Side-chain changes in a minibinder against the Bacillota protein Lmo1163

Target sequence (Lmo1163, possibly a single domain of it): MFMAKITGSVVSTKKEDSLTGKKLMIVQPVDANGEHVRSEEVACDSVGAGIGEYVLVARGNAARSVFAEPNSAIDSAIIAIVDSFDK

Starting minibinder, 65 residues: SEEETEKLREQLIEAFKNAPKGPGYLVKITVTYNGKPMTMRVRPSGNFPEEIIEELVEFFKEFLQ

In the starting model, the binder's second strand pairs backbone to backbone with the target's C-terminal strand, between Ile81 and Asp86. This part of the target offers both nonpolar side chains (Ala80, Val82, Phe85) and acidic ones (Asp83, Asp86 and nearby Glu53). The binder's second helix covers a largely nonpolar surface that includes target Met1, Met3, Ala32, Leu56, Ala62 and Val66.

Nothing here was measured: all structures and outcomes are computed predictions. Each mutant is built on and compared with the template, meaning the best design so far, initially the starting sequence.

1. p.Thr39Trp alters a binder strand residue that hydrogen-bonds through its backbone to target Asp83 and Ser84 and rests against Asp83. The change is expected to reduce affinity, and the template stands. Trp39 keeps the backbone bonds but leans on Ser84 instead. A bulky indole may be a poor match for this polar stretch of the target.

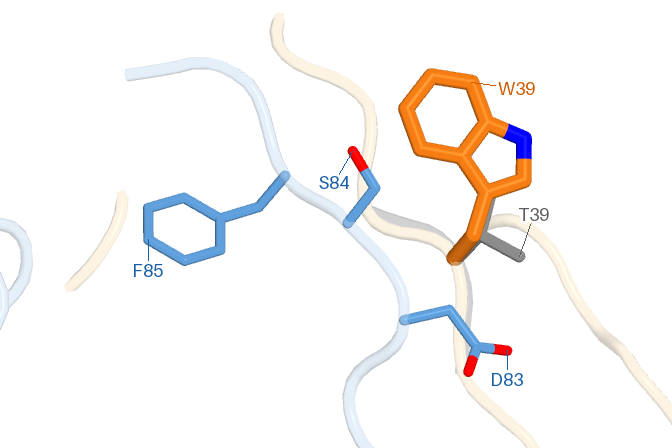
The p.Thr39Trp site, with the old side chain in gray, the new one in orange and target Asp83, Ser84 and Phe85 in blue. These views use one predicted model apiece and draw its polar contacts as dashes; the description keeps to bonds found in a majority of the models.

2. p.Arg41Lys replaces a binder strand arginine that forms salt bridges with target Glu53 and Asp83, pairs with the Ile81 backbone and lies against Ile81 and Asp83. Predicted affinity is about the same, so arginine stays. Lys41 has no salt bridges, and its backbone pairs with Asp83 and Ser84. The strand seems able to adopt another register, or alignment along its partner, at little net cost.

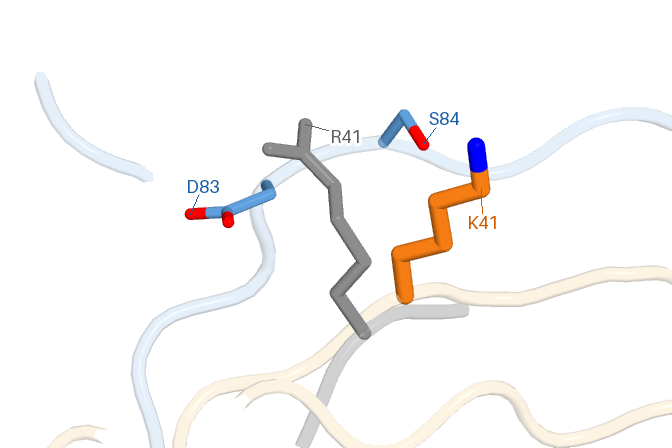
p.Arg41Lys beside target Asp83 and Ser84, with the old binder superimposed on the new pose.

3. p.Pro49Thr falls in the binder loop before the second helix, where proline only grazes target Ser65. This mutant is expected to enhance affinity and becomes the template. Thr49 sits against Ser65 and hydrogen-bonds to it. Elsewhere, binder Arg41 gains a salt bridge to target Asp86 and binder Glu51 reaches Ala62, while binder Phe63 leaves Asp31. Unlike proline, threonine can donate hydrogen bonds, which probably suits the neighboring serine.

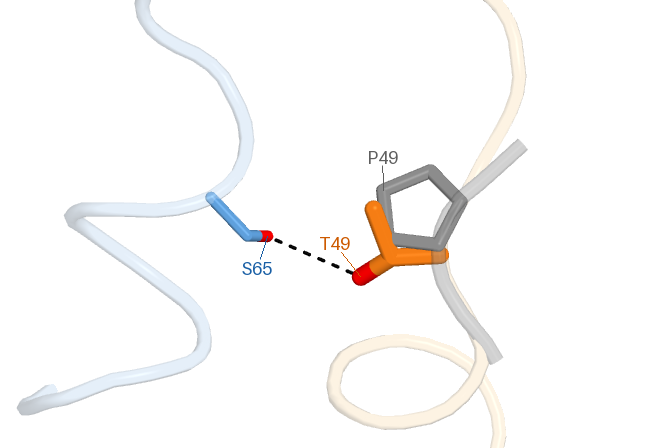
p.Pro49Thr next to target Ser65.

4. p.Val42Ile slightly enlarges a binder strand residue that touches target Val82. No appreciable effect on affinity is expected, and the change is not kept. Ile42 contacts Ala80 as well as Val82, suggesting that this nonpolar spot has room for an extra carbon but gains little from it.

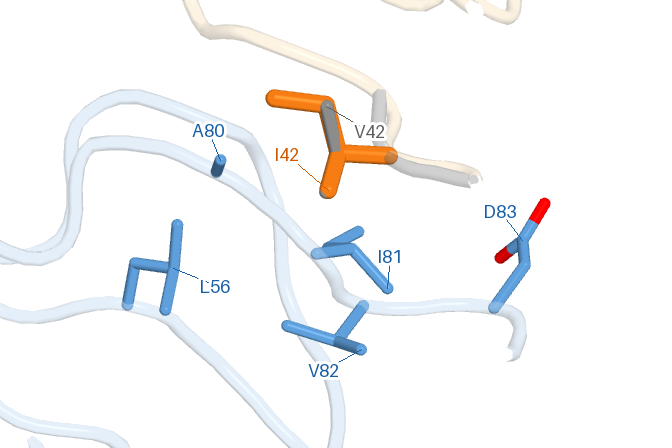
p.Val42Ile among target Leu56, Ala80, Ile81, Val82 and Asp83.

5. p.Thr49Leu + p.Glu55Tyr changes the binder's loop partner for target Ser65, along with a helix glutamate that touches target Met1 and Ala62 and hydrogen-bonds to the Met1 backbone. Together they are expected to reduce affinity, and neither is retained. Leu49 has no stable contact, while Tyr55 still meets Met1 and Ala62 without the hydrogen bond. The binder also shifts: its Pro37 replaces Thr39 as the backbone partner of target Asp86, and its Met40 leaves Val82 and Phe85. The lost hydrogen bonds at 49 and 55 are plausible causes, but their effects cannot be separated here.

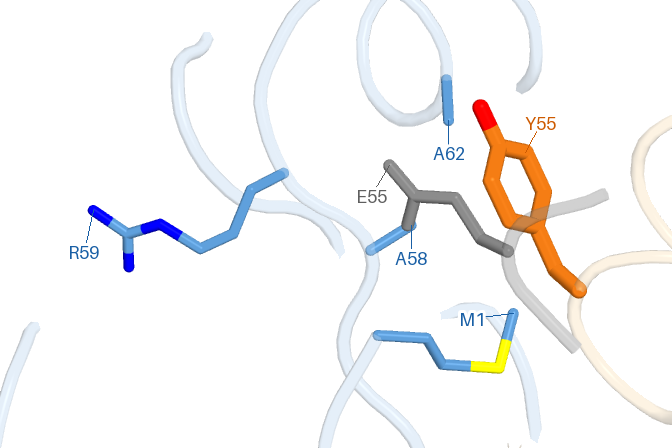
The p.Glu55Tyr change with target Met1, Ala58, Arg59 and Ala62.

6. p.Phe63Met lies near the end of the binder's second helix, where the ring contacts target Met3, Ala32 and Phe85. The mutant is predicted to bind about as well as the template, which remains in place. Met63 keeps only the Ala32 contact, so the ring's wider reach apparently adds little.

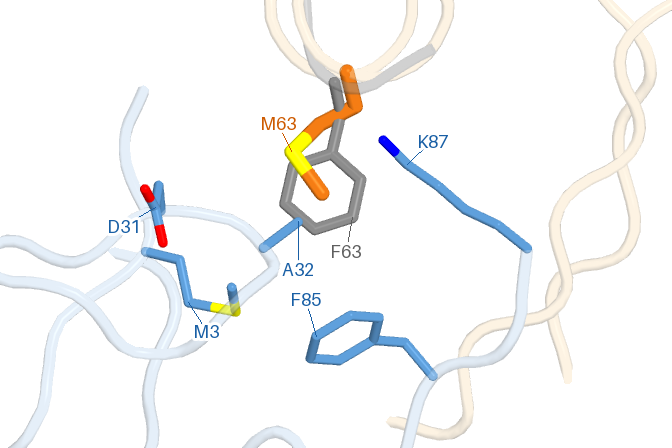
p.Phe63Met near target Met3, Asp31, Ala32, Phe85 and Lys87.

7. p.Phe63Leu puts a branched aliphatic side chain in place of the same binder ring, again facing target Met3, Ala32 and Phe85. Expected affinity is essentially unchanged, and the template keeps phenylalanine. Leu63 merely brushes Ala32 and Lys87, which suggests that close packing at this end of the helix is dispensable.

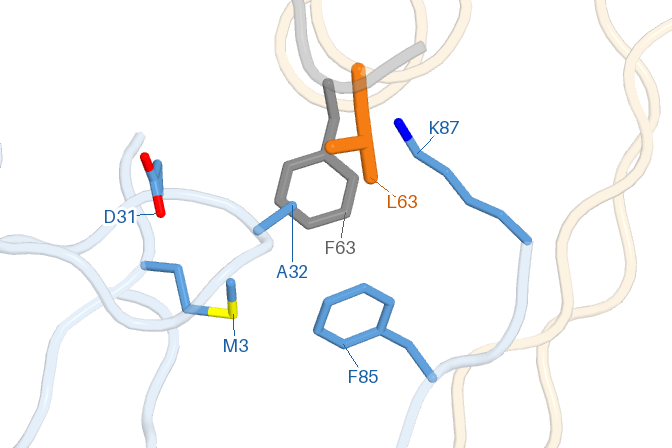
p.Phe63Leu with target Met3, Asp31, Ala32, Phe85 and Lys87.

8. p.Glu55Leu removes the charge from the binder helix residue that bonds to the target Met1 backbone and touches Met1 and Ala62. A reduction in affinity is expected, so glutamate stays. Leu55 retains only nonpolar contact with Met1. The salt bridge from binder Arg41 to Asp86 and the hydrogen bond from binder Thr49 to Ser65 also disappear. Both leucine and tyrosine forfeit the bond to Met1, so glutamate may help seat the helix through that polar link.

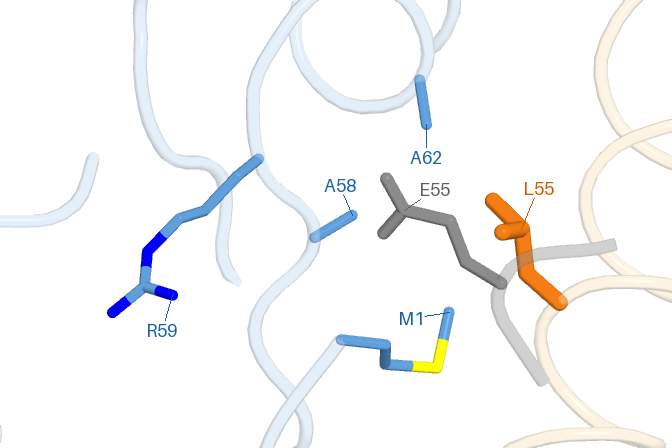
p.Glu55Leu facing target Met1, Ala58, Arg59 and Ala62.

9. p.Met38Pro affects a binder strand residue lying against target Phe85. It is expected to reduce affinity sharply and is discarded. Pro38 loses Phe85 and makes only glancing contact with Asp86. Binder Arg41 loses its salt bridge to Asp86, and binder Arg43 no longer rests on Asp83. Proline lacks an amide hydrogen and restricts the backbone, so it probably distorts the pairing strand as well as removing a nonpolar contact.

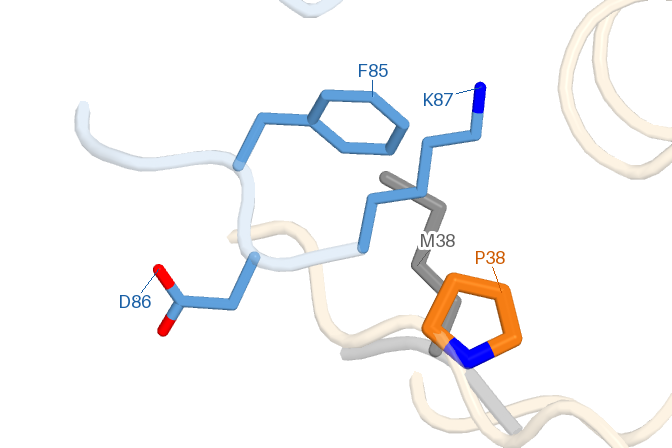
p.Met38Pro alongside target Phe85, Asp86 and Lys87.

10. p.Val42Ala trims the binder strand side chain that meets target Val82. The prediction is reduced affinity, leaving the template as it is. Ala42 only skims target residues Ala80 to Asp83. Given that isoleucine is tolerated, the position seems to need at least the nonpolar bulk of valine.

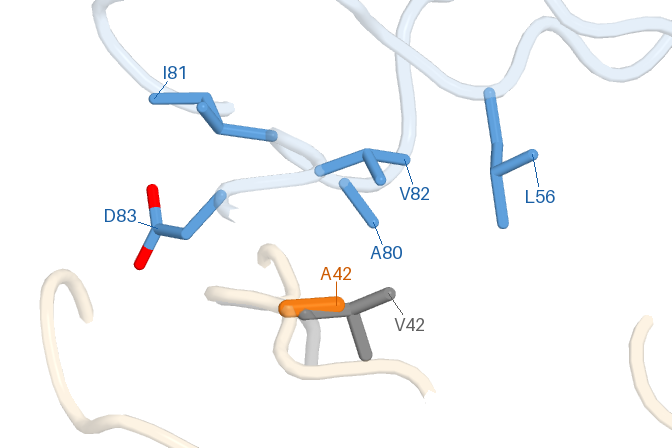
p.Val42Ala among target Leu56, Ala80, Ile81, Val82 and Asp83.

11. p.Met40Gln + p.Glu51Asp replaces a binder strand methionine resting on target Val82 and Phe85 and shortens a helix glutamate touching target Ala62. This pair is expected to reduce affinity and is not carried forward. Gln40 contacts Ala80, and Asp51 has no consistent partner. The binder slides, losing the backbone bonds from Thr39 to target Asp86 and from Arg41 to Asp83 and Ser84, while its Pro37 pairs with Asp86. A polar amide may suit the Val82 and Phe85 surface poorly, although the shorter reach at 51 could also be responsible.

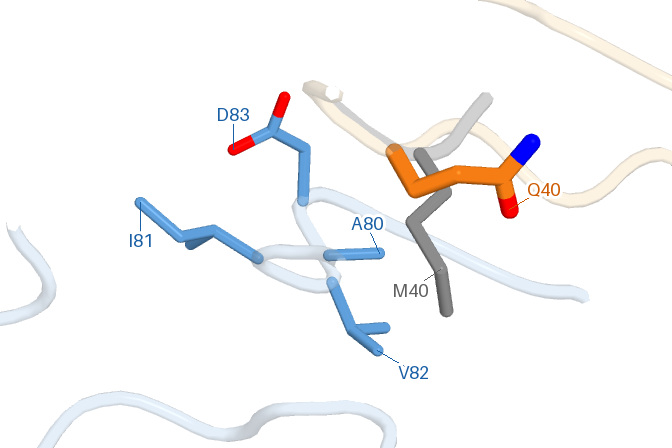
p.Met40Gln with target Ala80, Ile81, Val82 and Asp83, the old binder overlaid on the new pose.

12. p.Phe59Tyr adds a hydroxyl to a binder helix ring set against target Met1, Phe2, Met3 and Leu56. Affinity is expected to fall, and phenylalanine is retained. Tyr59 holds on to Met1, Phe2 and Leu56, but neither it nor binder Phe63 now touches Met3. The hydroxyl is probably hard to accommodate in such nonpolar surroundings.

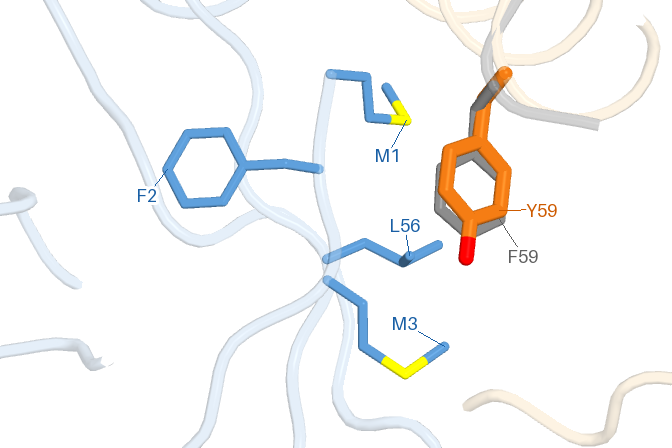
p.Phe59Tyr against target Met1, Phe2, Met3 and Leu56.

13. p.Leu56Trp enlarges a binder helix residue whose only target contact is Met1. The change is expected to enhance affinity, making this mutant the new template. Trp56 extends from Met1 to the target's own Leu56, Ile79 and Ala80. Binder Asn47 gains a hydrogen bond to the Ser65 backbone and contact with Val66, while binder Ser45, Phe48 and Phe59 part from target Ser46, Ile79 and Phe2, respectively. The indole likely fills nonpolar space that leucine cannot reach.

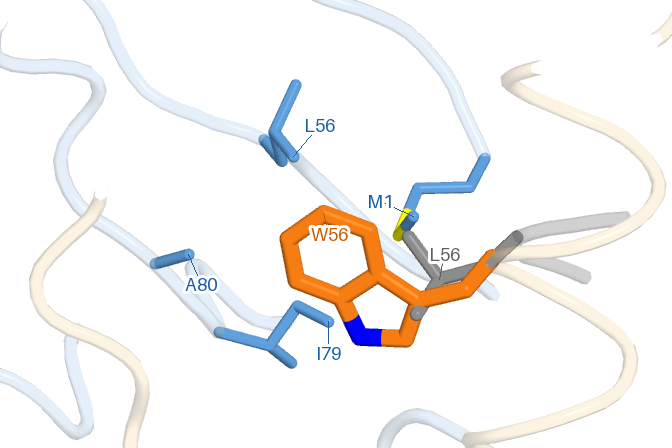
Binder p.Leu56Trp with target Met1, Leu56, Ile79 and Ala80.

14. p.Thr39Lys + p.Phe63Met alters a binder strand residue now paired with the target Asp86 backbone, and the helix ring that touches target Met3, Ala32, Phe85 and Lys87. Enhanced affinity is expected, and both changes enter the template. Lys39 preserves the backbone pairing, while Met63 touches Ala32 and makes a backbone hydrogen bond to Lys87. A positive charge may suit the acidic target strand, though Lys39 shows no salt bridge. p.Phe63Met alone is neutral on an earlier template, but neither change is isolated on this one, and the contacts do not clearly explain the gain.

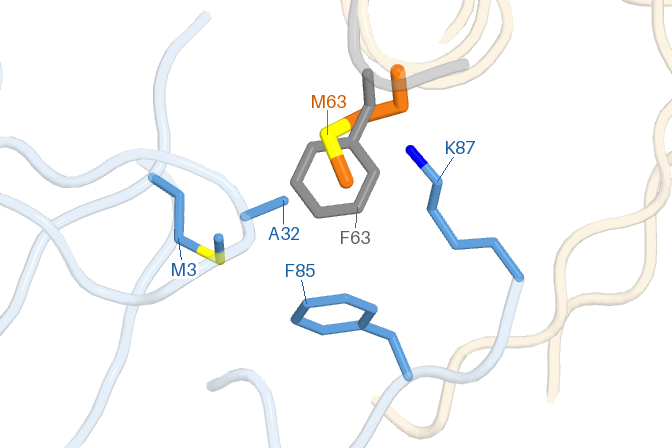
The p.Phe63Met change beside target Met3, Ala32, Phe85 and Lys87.

15. p.Met40Phe + p.Arg41Lys changes adjacent binder strand residues, the first lying on target Val82 and Phe85, the second backbone-paired with Asp83 and Ser84. The combination is expected to reduce affinity and is set aside. Both new residues keep those contacts, although binder Met63 loses target Ala32. Since lysine at 41 is neutral in the starting design, the rigid ring at 40 may be the poorer fit, but the cause remains unresolved.

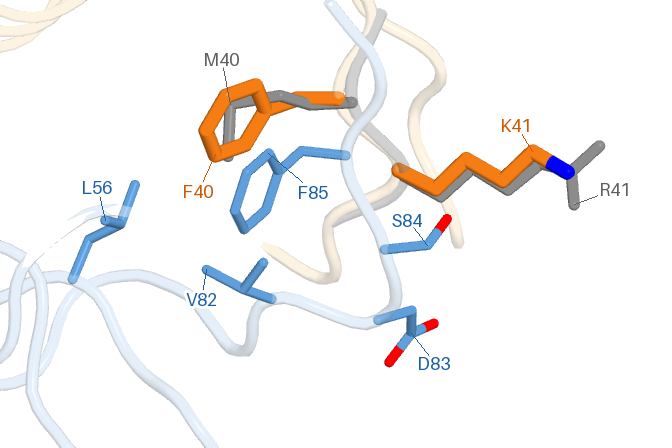
p.Met40Phe + p.Arg41Lys with target Leu56, Val82, Asp83, Ser84 and Phe85.

16. p.Arg41Ala + p.Trp56Leu truncates the binder arginine paired with target Asp83 and Ser84 and removes the indole spanning target Met1, Leu56, Ile79 and Ala80. A large reduction in affinity is expected, and the template is unchanged. Ala41 keeps its backbone bonds, but binder Leu56 reaches only Met1, and binder Asn47 and Met38 lose target Val66 and Lys87, respectively. New contacts with target Asp83 and Ser46 evidently do not compensate. Undoing the tryptophan probably explains part of the loss, and removing a positive charge near the acidic strand may add to it.

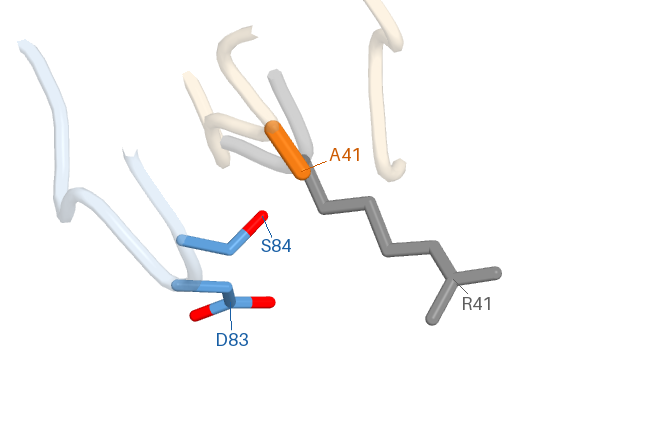
The p.Arg41Ala change opposite target Asp83 and Ser84.

The best design is mutant 14, which carries p.Thr39Lys + p.Pro49Thr + p.Leu56Trp + p.Phe63Met. Together these changes are expected to enhance affinity greatly over the start, and the interface is modelled with confidence.

Final sequence: SEEETEKLREQLIEAFKNAPKGPGYLVKITVTYNGKPMKMRVRPSGNFTEEIIEEWVEFFKEMLQ

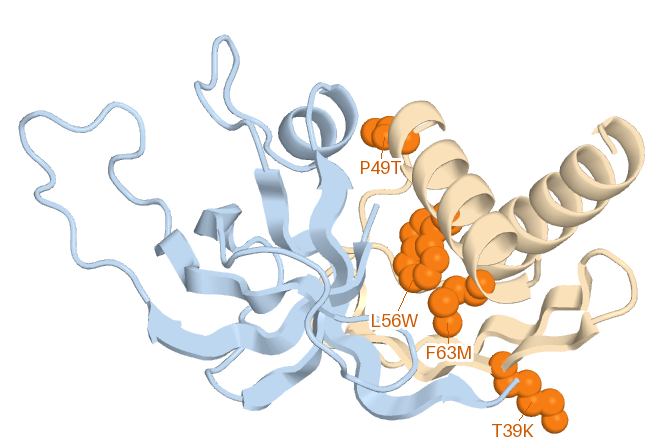
The whole final complex, with the target in pale blue, the binder in pale orange and the side chains that differ from the start as orange spheres.

The predictions favor a binder whose strand and following loop pair with the target's C-terminal strand, through the backbones of binder Lys39 (to Asp86), Arg41 (to Asp83 and Ser84), Arg43 (to Ile81) and Ser45 (to Ile79). Basic and nonpolar side chains alternate along this binder strand. Arg43 forms salt bridges with target Glu53 and Asp83, while methionines at 38 and 40 and valine or isoleucine at 42 cover target Val82 and Phe85.

On the binder helix, they favor tryptophan at 56 and phenylalanine at 59 over the nonpolar surface around target Met1 and Leu56, with the unvaried Ile52 covering Ala62, Val66 and Ile79. Hydrogen-bonding residues are preferred at loop position 49 (threonine, for target Ser65) and at 55 (glutamate, for the target Met1 backbone), whereas 63 accepts several nonpolar side chains. The predictions argue most strongly against proline at 38, and also against tryptophan at 39, alanine at 42, leucine at 55 or 56, and tyrosine at 59. Glutamine and phenylalanine at 40, alanine at 41 and leucine at 49 are suspect too, though each is seen only alongside another change.